Side-chain substitutions in a minibinder against DXP reductoisomerase

The target was bacterial 1-deoxy-D-xylulose-5-phosphate reductoisomerase.

Target sequence: MGVELLPVDSEHSAIFQCLNGEPHERIDKILLTCSGGTFRGKKRADLVGKHVAEALNNPNWDMGAKVTIDSASLVNKGLEVMEARWLFGVDADRIQVVVQPQSIMHSAVQYVDGSVMAHLASPDMRLPIQYAFFYPDRLPLEIKPLDLFELGSLIFEKPDMETFRGLPLAYRAAHAGGSMPTIFNAANEEAVSHFMKDEIEFLDIYDLIEGAMDAHDVIVNPTLDQILETEQEAREFVRSRL

Starting binder, 74 residues: MIEVKRLDPADNTVEVRFRRGDGEPVPVEVRMLASHPVVIVLPRPLDADDFSQEDIRELVDAVLEIIEELRRRR

Predicted structure:
Amino acid sequence: MGVELLPVDSEHSAIFQCLNGEPHERIDKILLTCSGGTFRGKKRADLVGKHVAEALNNPNWDMGAKVTIDSASLVNKGLEVMEARWLFGVDADRIQVVVQPQSIMHSAVQYVDGSVMAHLASPDMRLPIQYAFFYPDRLPLEIKPLDLFELGSLIFEKPDMETFRGLPLAYRAAHAGGSMPTIFNAANEEAVSHFMKDEIEFLDIYDLIEGAMDAHDVIVNPTLDQILETEQEAREFVRSRL
Amino acid sequence: MIEVKRLDPADNTVEVRFRRGDGEPVPVEVRMLASHPVVIVLPRPLDADDFSQEDIRELVDAVLEIIEELRRRR
Repeated sequence: MGVELLPVDSEHSAIFQCLNGEPHERIDKILLTCSGGTFRGKKRADLVGKHVAEALNNPNWDMGAKVTIDSASLVNKGLEVMEARWLFGVDADRIQVVVQPQSIMHSAVQYVDGSVMAHLASPDMRLPIQYAFFYPDRLPLEIKPLDLFELGSLIFEKPDMETFRGLPLAYRAAHAGGSMPTIFNAANEEAVSHFMKDEIEFLDIYDLIEGAMDAHDVIVNPTLDQILETEQEAREFVRSRL
Repeated sequence: MIEVKRLDPADNTVEVRFRRGDGEPVPVEVRMLASHPVVIVLPRPLDADDFSQEDIRELVDAVLEIIEELRRRR
């Protein structure tokens, strides 16, 4: 029987909300937003020598260390691009990442007439959770309502894909398909585990992911066993280059 | 009334059962996918008329706690 998979993270929930009542075949692109992470605005030269302490230093808030690091590297947003492909059936080429540092626009959908439908809200996970239960209904929620006059403006930036290579590496993995997304994810997990132990520097994470991807021969339709072997291949590659 | 039944942690899933006093429990599966989007699995949306505002608040808060716990396992 048909069951619904109802995303509750803010970005995918926002896309889900923007699709309600709209013709899905008329999507031009998904506009997937991110905050930019700890190092937003810095360049590659500024990131030389950065360690785990710097990557976690600025958040007053706790998303978990791994997610914070993946947000700073833009690997997290790269994974979300691949997940949006799966959840919404849209090619990676039609998913555009937008930096929204205020974290008020949680993502959007642009339709073929050029119109953008966006979900704007104060950041609070209770909203997407409640919506998932009762959609398309909107029920009262005790959160801070968004006040556009207090907000004043929306800020949009292009992601700096030269500096934050987690994102271009993710698109490369998505375009290669097959087993390559598995390499991307497993290499990042292993590299981040060593970064969290202060064994490598921030920029080393990108080199390790890229190296693992460069060394891998893509399996077009991998079996579950081949996926598990690919994960191990990625982890062994990373360990060999520490 | 909200009851939480944890499934095998290796499956990254938790079943939440929510019951109104006069109805069948509604099973809600909370599942963390490989990277991190958490999804709720429902056969159909819940009807707001079946729940008090307090019941809704409790359900949402319970699911939020589950999501935070699942994310800590990564």

Every structure and outcome here was computed, and none was measured in an experiment.

Mutant 1. The binder bearing L59F+V60T+V63A was predicted to hold the target less well than the starting design, our first incumbent. All three positions lay on the binder's helix. Phe59 only grazed target Phe133, Thr60 lost Gln130, and Ala63 lost Ile129. Two backbone hydrogen bonds to the target also disappeared, suggesting that this nonpolar face helped seat the whole binder.

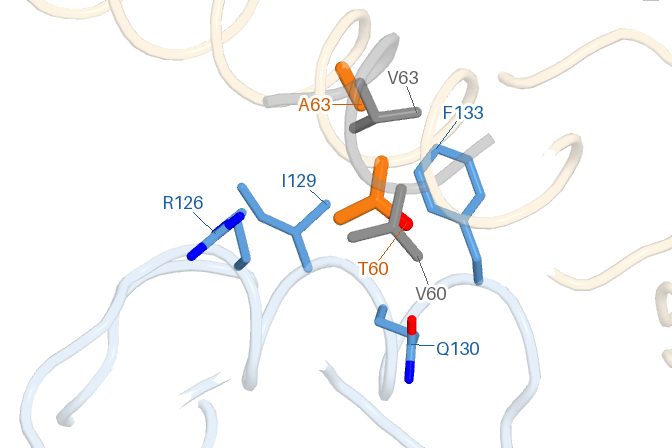
V60T and V63A by target Arg126, Ile129, Gln130 and Phe133, with old side chains gray, new ones orange and target residues blue. Here and below, any dashes link polar atoms that lie close in one sampled model; only those that persist from model to model count as bonds in the text.

Mutant 2. P37R+V39A+R57K matched the incumbent in the prediction and was not kept. In a binder loop, Arg37 formed salt bridges with target Glu80 and Glu83 and hydrogen bonds with Asn76. On the adjoining strand, Ala39 traded target Leu6 for Leu5, while helical Lys57 lost the salt bridge to Glu142. Gains and losses may have cancelled.

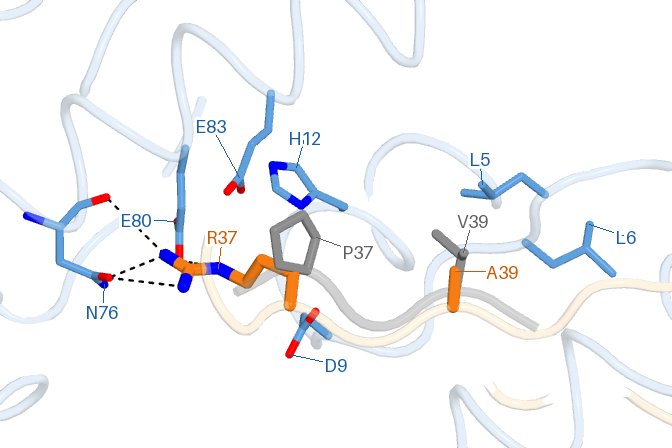
P37R and V39A with target Leu5, Leu6, Asn76, Glu80 and Glu83.

Mutant 3. Per the model, binding moved downward after V28W+L46W+A48R. Trp28, on a binder strand, still met target Phe133, and loop residue Arg48 gained a salt bridge to Asp137. But Trp46 lost the backbone hydrogen bond that leucine had made to Phe133, and binder Pro45 left Tyr135. The added bulk perhaps displaced this loop.

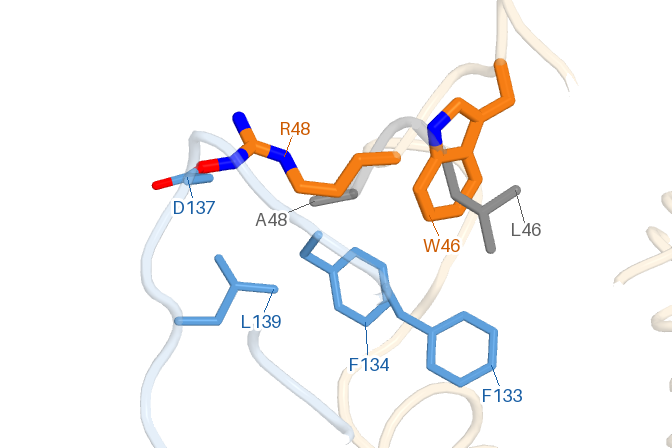
A48R and L46W near target Phe133, Phe134, Asp137 and Leu139, with the old binder overlaid on the new pose.

Mutant 4. The L33F+V39L+L59M variant showed improved predicted binding and became the incumbent. Loop residue Phe33 kept target Trp86, Leu39 only brushed Leu5 and Leu6, and Met59 kept Phe133, which binder Val60 now reached too. Flexible methionine may have suited that aromatic ring, but these modest changes did not single out a cause.

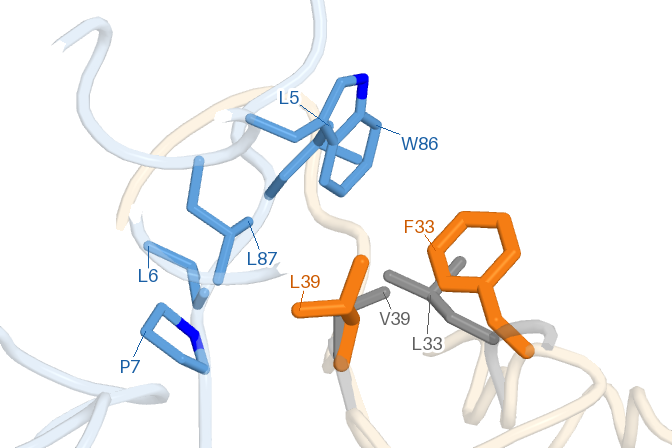
V39L and L33F beside target Leu5, Leu6, Trp86 and Leu87.

Mutant 5. Predicted binding of L42K+I56F fell below the incumbent's. Lys42, on the binder strand that paired with the target, rested against Val3. Helical Phe56 kept target Gln130 and Phe134 and added Leu139. The contacts did not explain the decline, though a charge in nonpolar surroundings or an oversized ring could have been costly.

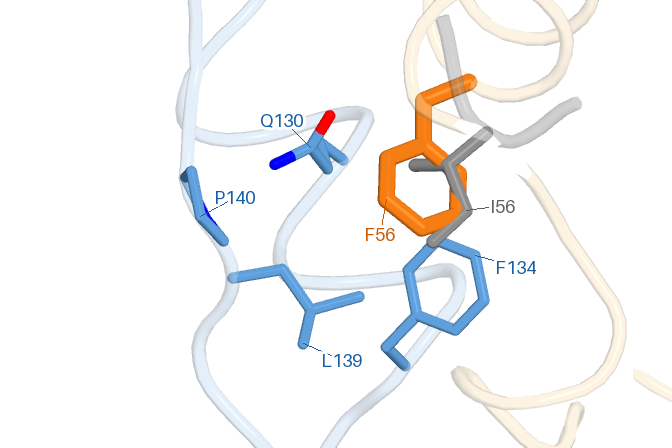
I56F among target Gln130, Phe134, Leu139 and Pro140.

Mutant 6. The binder bearing L39M+M59Y+I67F was predicted to hold far less well than the incumbent. Met39 lay against target Leu5, Leu6, Pro7 and Leu87. On the helix, however, Tyr59 scarcely reached Phe133, Phe67 exchanged Ile129 for Val8 and Asp9, and neighbouring Leu64 lost Met125. As in mutant 1, rings seemed to fit this helical face poorly.

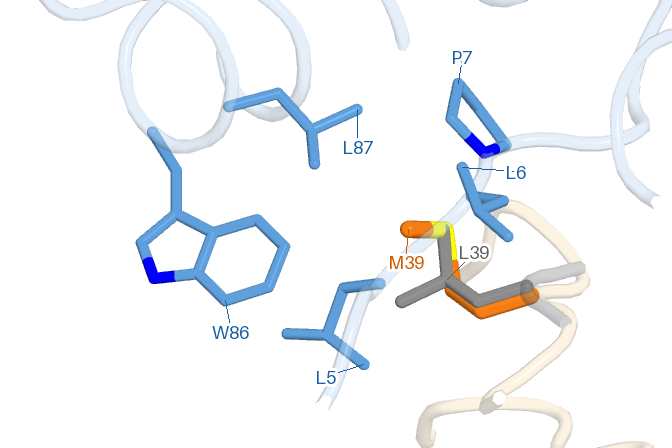
L39M with target Leu5, Leu6, Pro7 and Leu87.

Mutant 7. L46F+Q53I stood level with the incumbent in the prediction and was set aside. Unlike tryptophan earlier, Phe46 preserved both the backbone hydrogen bond to target Phe133 and the packing against Phe133 and Phe134. Helical Ile53 gave up glutamine's contact with target Pro140, which was apparently dispensable.

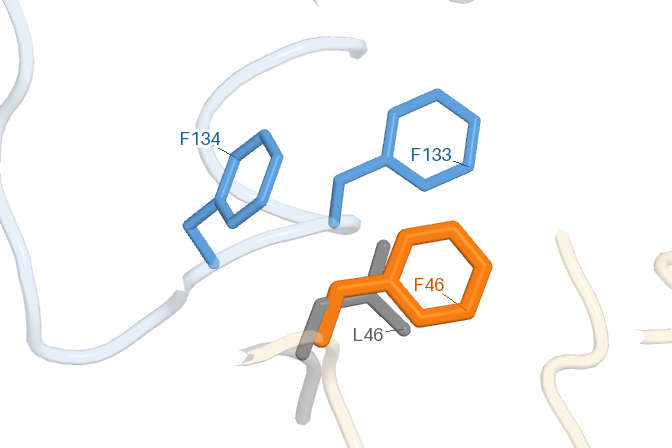
L46F against target Phe133 and Phe134.

Mutant 8. After R57Y+M59P, modelled binding dropped far below the incumbent's. Arg57 had no stable partner in the incumbent, whereas Tyr57 hydrogen-bonded to the backbone of target Pro140 and touched Leu141 and Glu142. Pro59 still met Phe133, but proline lacks the amide hydrogen a helix needs, so strain in the binder was a plausible cause.

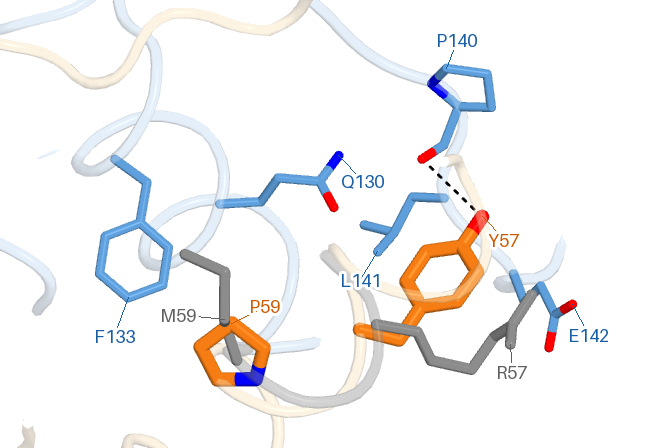
R57Y and M59P near target Phe133, Pro140, Leu141 and Glu142.

Mutant 9. The F18Y+A48F variant showed reduced predicted binding. On a binder strand, Tyr18 lost phenylalanine's contact with target Phe133. Phe48 exchanged Leu139 for Phe133, and binder Leu46 lost Phe134. New contacts from binder Arg44 to target Gly2 and Glu4 did not compensate. A hydroxyl at 18 or crowding at 48 may have disturbed the aromatic cluster.

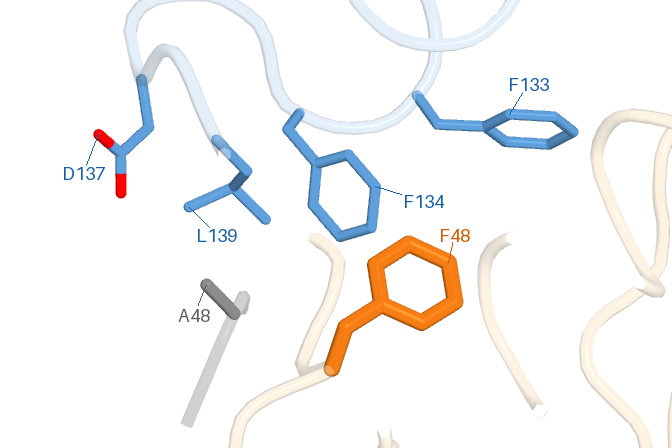
A48F by target Phe133, Phe134, Asp137 and Leu139.

Mutant 10. In the model, V28Y+L39M+I56M underperformed the incumbent. Tyr28 lost valine's contact with target Phe133, and Met56 swapped Gln130 for Leu139. Met39 again spread from target Leu5 to Leu87, and again this came without an overall gain. The losses at 28 and 56 may have mattered more.

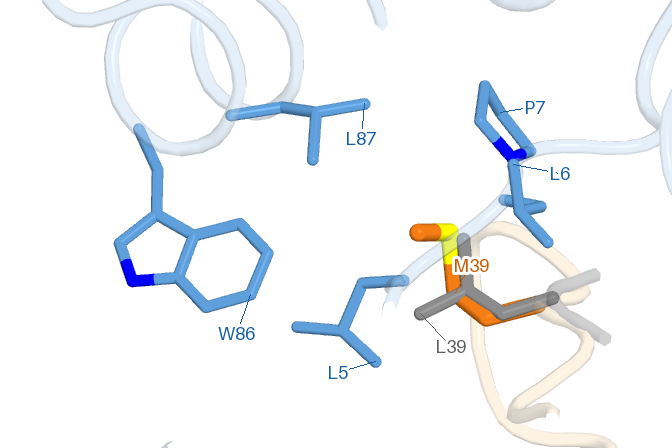
L39M alongside target Leu5, Leu6, Pro7 and Leu87.

Mutant 11. The binder bearing F51T+V63L+I67Q was expected to hold far less well than the incumbent. Loop residue Thr51 still touched target Phe134, although binder Ala48 no longer did, and Leu63 kept Ile129 and Phe133. Gln67 only skimmed Met125 and Ile129, where isoleucine had packed. Two polar replacements probably left this greasy surface poorly covered.

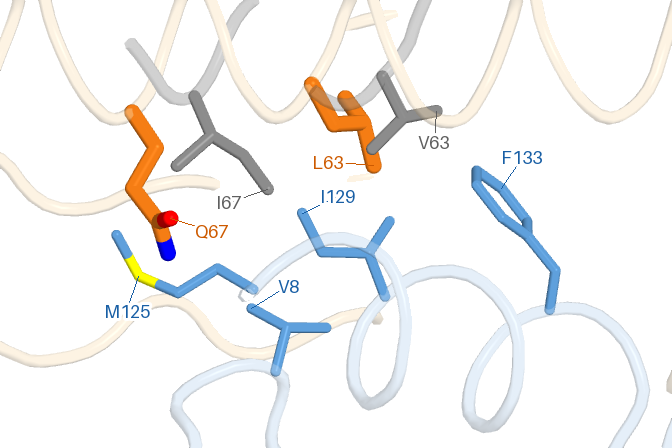
I67Q and V63L with target Val8, Met125, Ile129 and Phe133.

Mutant 12. L42I+I56L+L64N ranked below the incumbent in predicted binding. Ile42 reached target Phe133, but on the helix Leu56 lost Gln130 and the shorter, polar Asn64 lost Met125. All three replacements of binder Ile56 had now accompanied a decline, although never as lone substitutions.

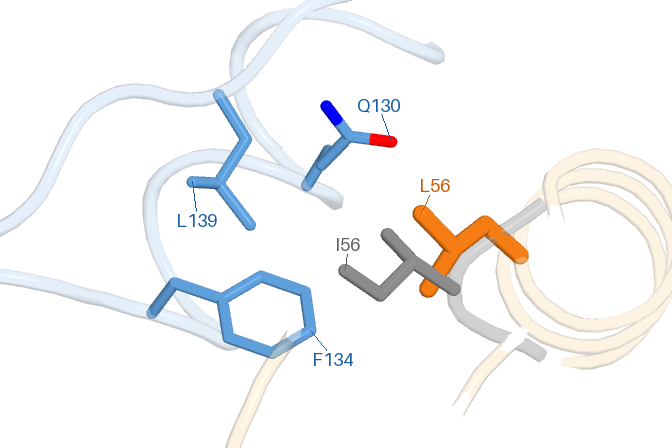
I56L beside target Gln130, Phe134 and Leu139.

Mutant 13. Per the model, binding moved upward after F33M+V41M, giving a new incumbent. Met33 left target Trp86 and lightly touched Glu83, while the backbones of binder Ala34 and Ser35 gained hydrogen bonds to Glu83. On the pairing strand, Val41 had just brushed target Glu4, whereas Met41 reached Phe133, which binder Val28 lost. Loop anchoring and longer nonpolar reach could both have helped.

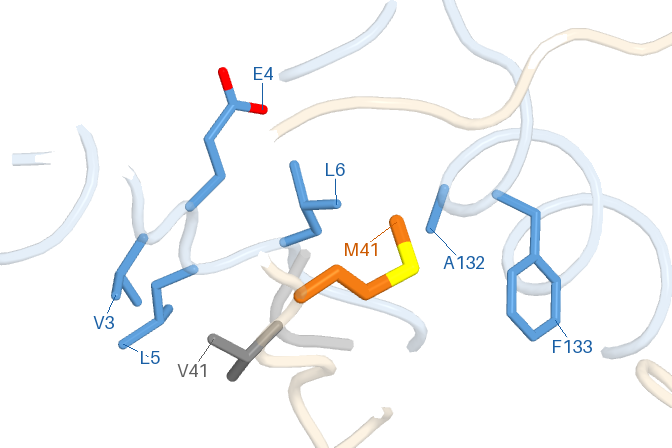
V41M with target Glu4, Leu5, Leu6 and Phe133.

Mutant 14. The P37A+I40M+R44K variant showed improved predicted binding and took over as incumbent. Ala37 kept target Asp9 but gave up proline's backbone hydrogen bond to Val8. Where Ile40 had touched Leu5, Met40 paired its backbone with Leu6 and packed against Val8, Ala132 and Phe133. Binder Val28 regained Phe133, and Met33 settled against Glu83 and Leu87. Loop position 44 had no lasting contact before or after. The strand seemed to have realigned, placing methionine in a nonpolar hollow.

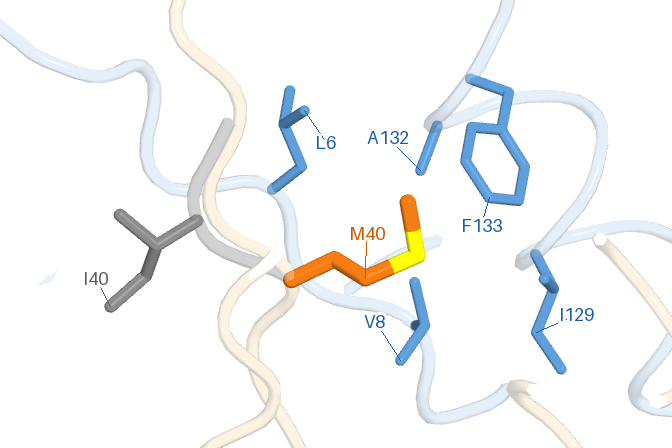
I40M among target Leu6, Val8, Ala132 and Phe133, with the old binder overlaid on the new pose.

Mutant 15. Predicted binding of M33L+P43R+P45D fell far short of the incumbent's. The pose shifted, Leu33 left target Glu83 and Leu87, and binder Ala34 lost its bond to Glu83. Arg43 hydrogen-bonded to the backbones of target Glu4, Ala132, Phe133 and Tyr135, but Asp45 abandoned Tyr135 and sat near the like-charged Glu4. Removing two prolines may also have loosened the loop.

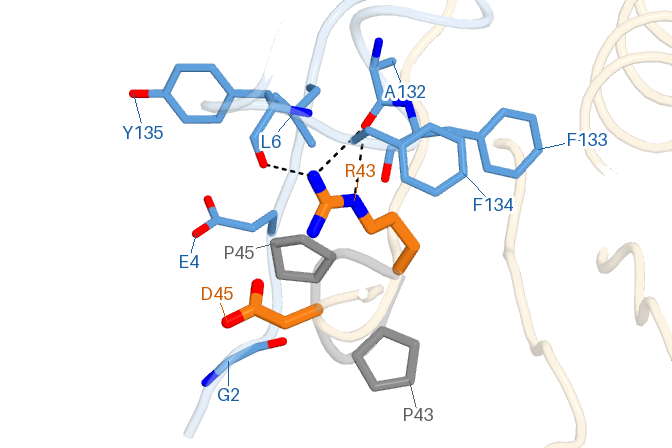
P43R and P45D near target Gly2, Glu4, Phe133 and Tyr135, with the old binder overlaid on the new pose.

The best design overall was mutant 14, carrying L33M+P37A+V39L+I40M+V41M+R44K+L59M relative to the start. It was predicted to bind far better than the starting binder, with a confidently modelled interface.

Final sequence: MIEVKRLDPADNTVEVRFRRGDGEPVPVEVRMMASHAVLMMLPKPLDADDFSQEDIREMVDAVLEIIEELRRRR

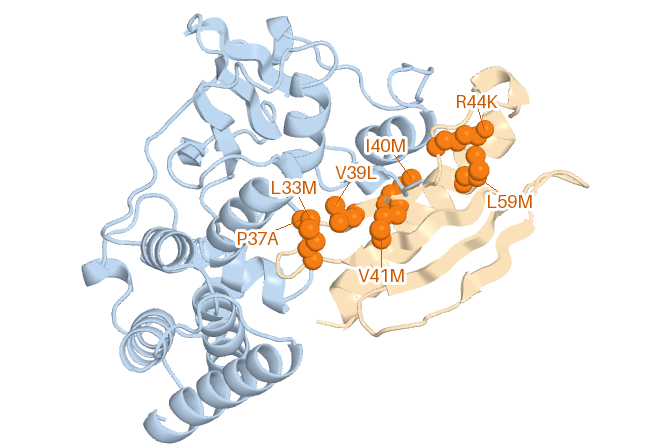
The final complex, with the target pale blue, the binder pale orange and side chains that differ from the start as orange spheres.

What did this target want? Because substitutions always came in groups, preferences at single positions remained inferences. The predictions favored a strand whose backbone, at binder positions 38, 40 and 42, paired with target Val8, Leu6 and Glu4. They favored nonpolar side chains along it, including methionine at 40 and 41, and a preceding loop with Met33 whose backbone at 34 and 35 bonded to target Glu83.

They also favored a nonpolar enclosure for target Phe133 and Phe134, built from binder Phe18, Val28, Met40, Leu42, Ala48, Phe51 and leucine or phenylalanine at 46. On the helix they favored aliphatic Ile56, Met59, Val60, Val63, Leu64 and Ile67, covering the target from Met125 to Phe134.

The predictions went against designs with rings at 28, 56, 59 or 67, bulk at 48, polar residues on the helix's contact face, proline within the helix, or an acid near target Glu4. Extra salt bridges and hydrogen bonds brought no predicted gain when the existing packing or backbone bonds were weakened alongside them.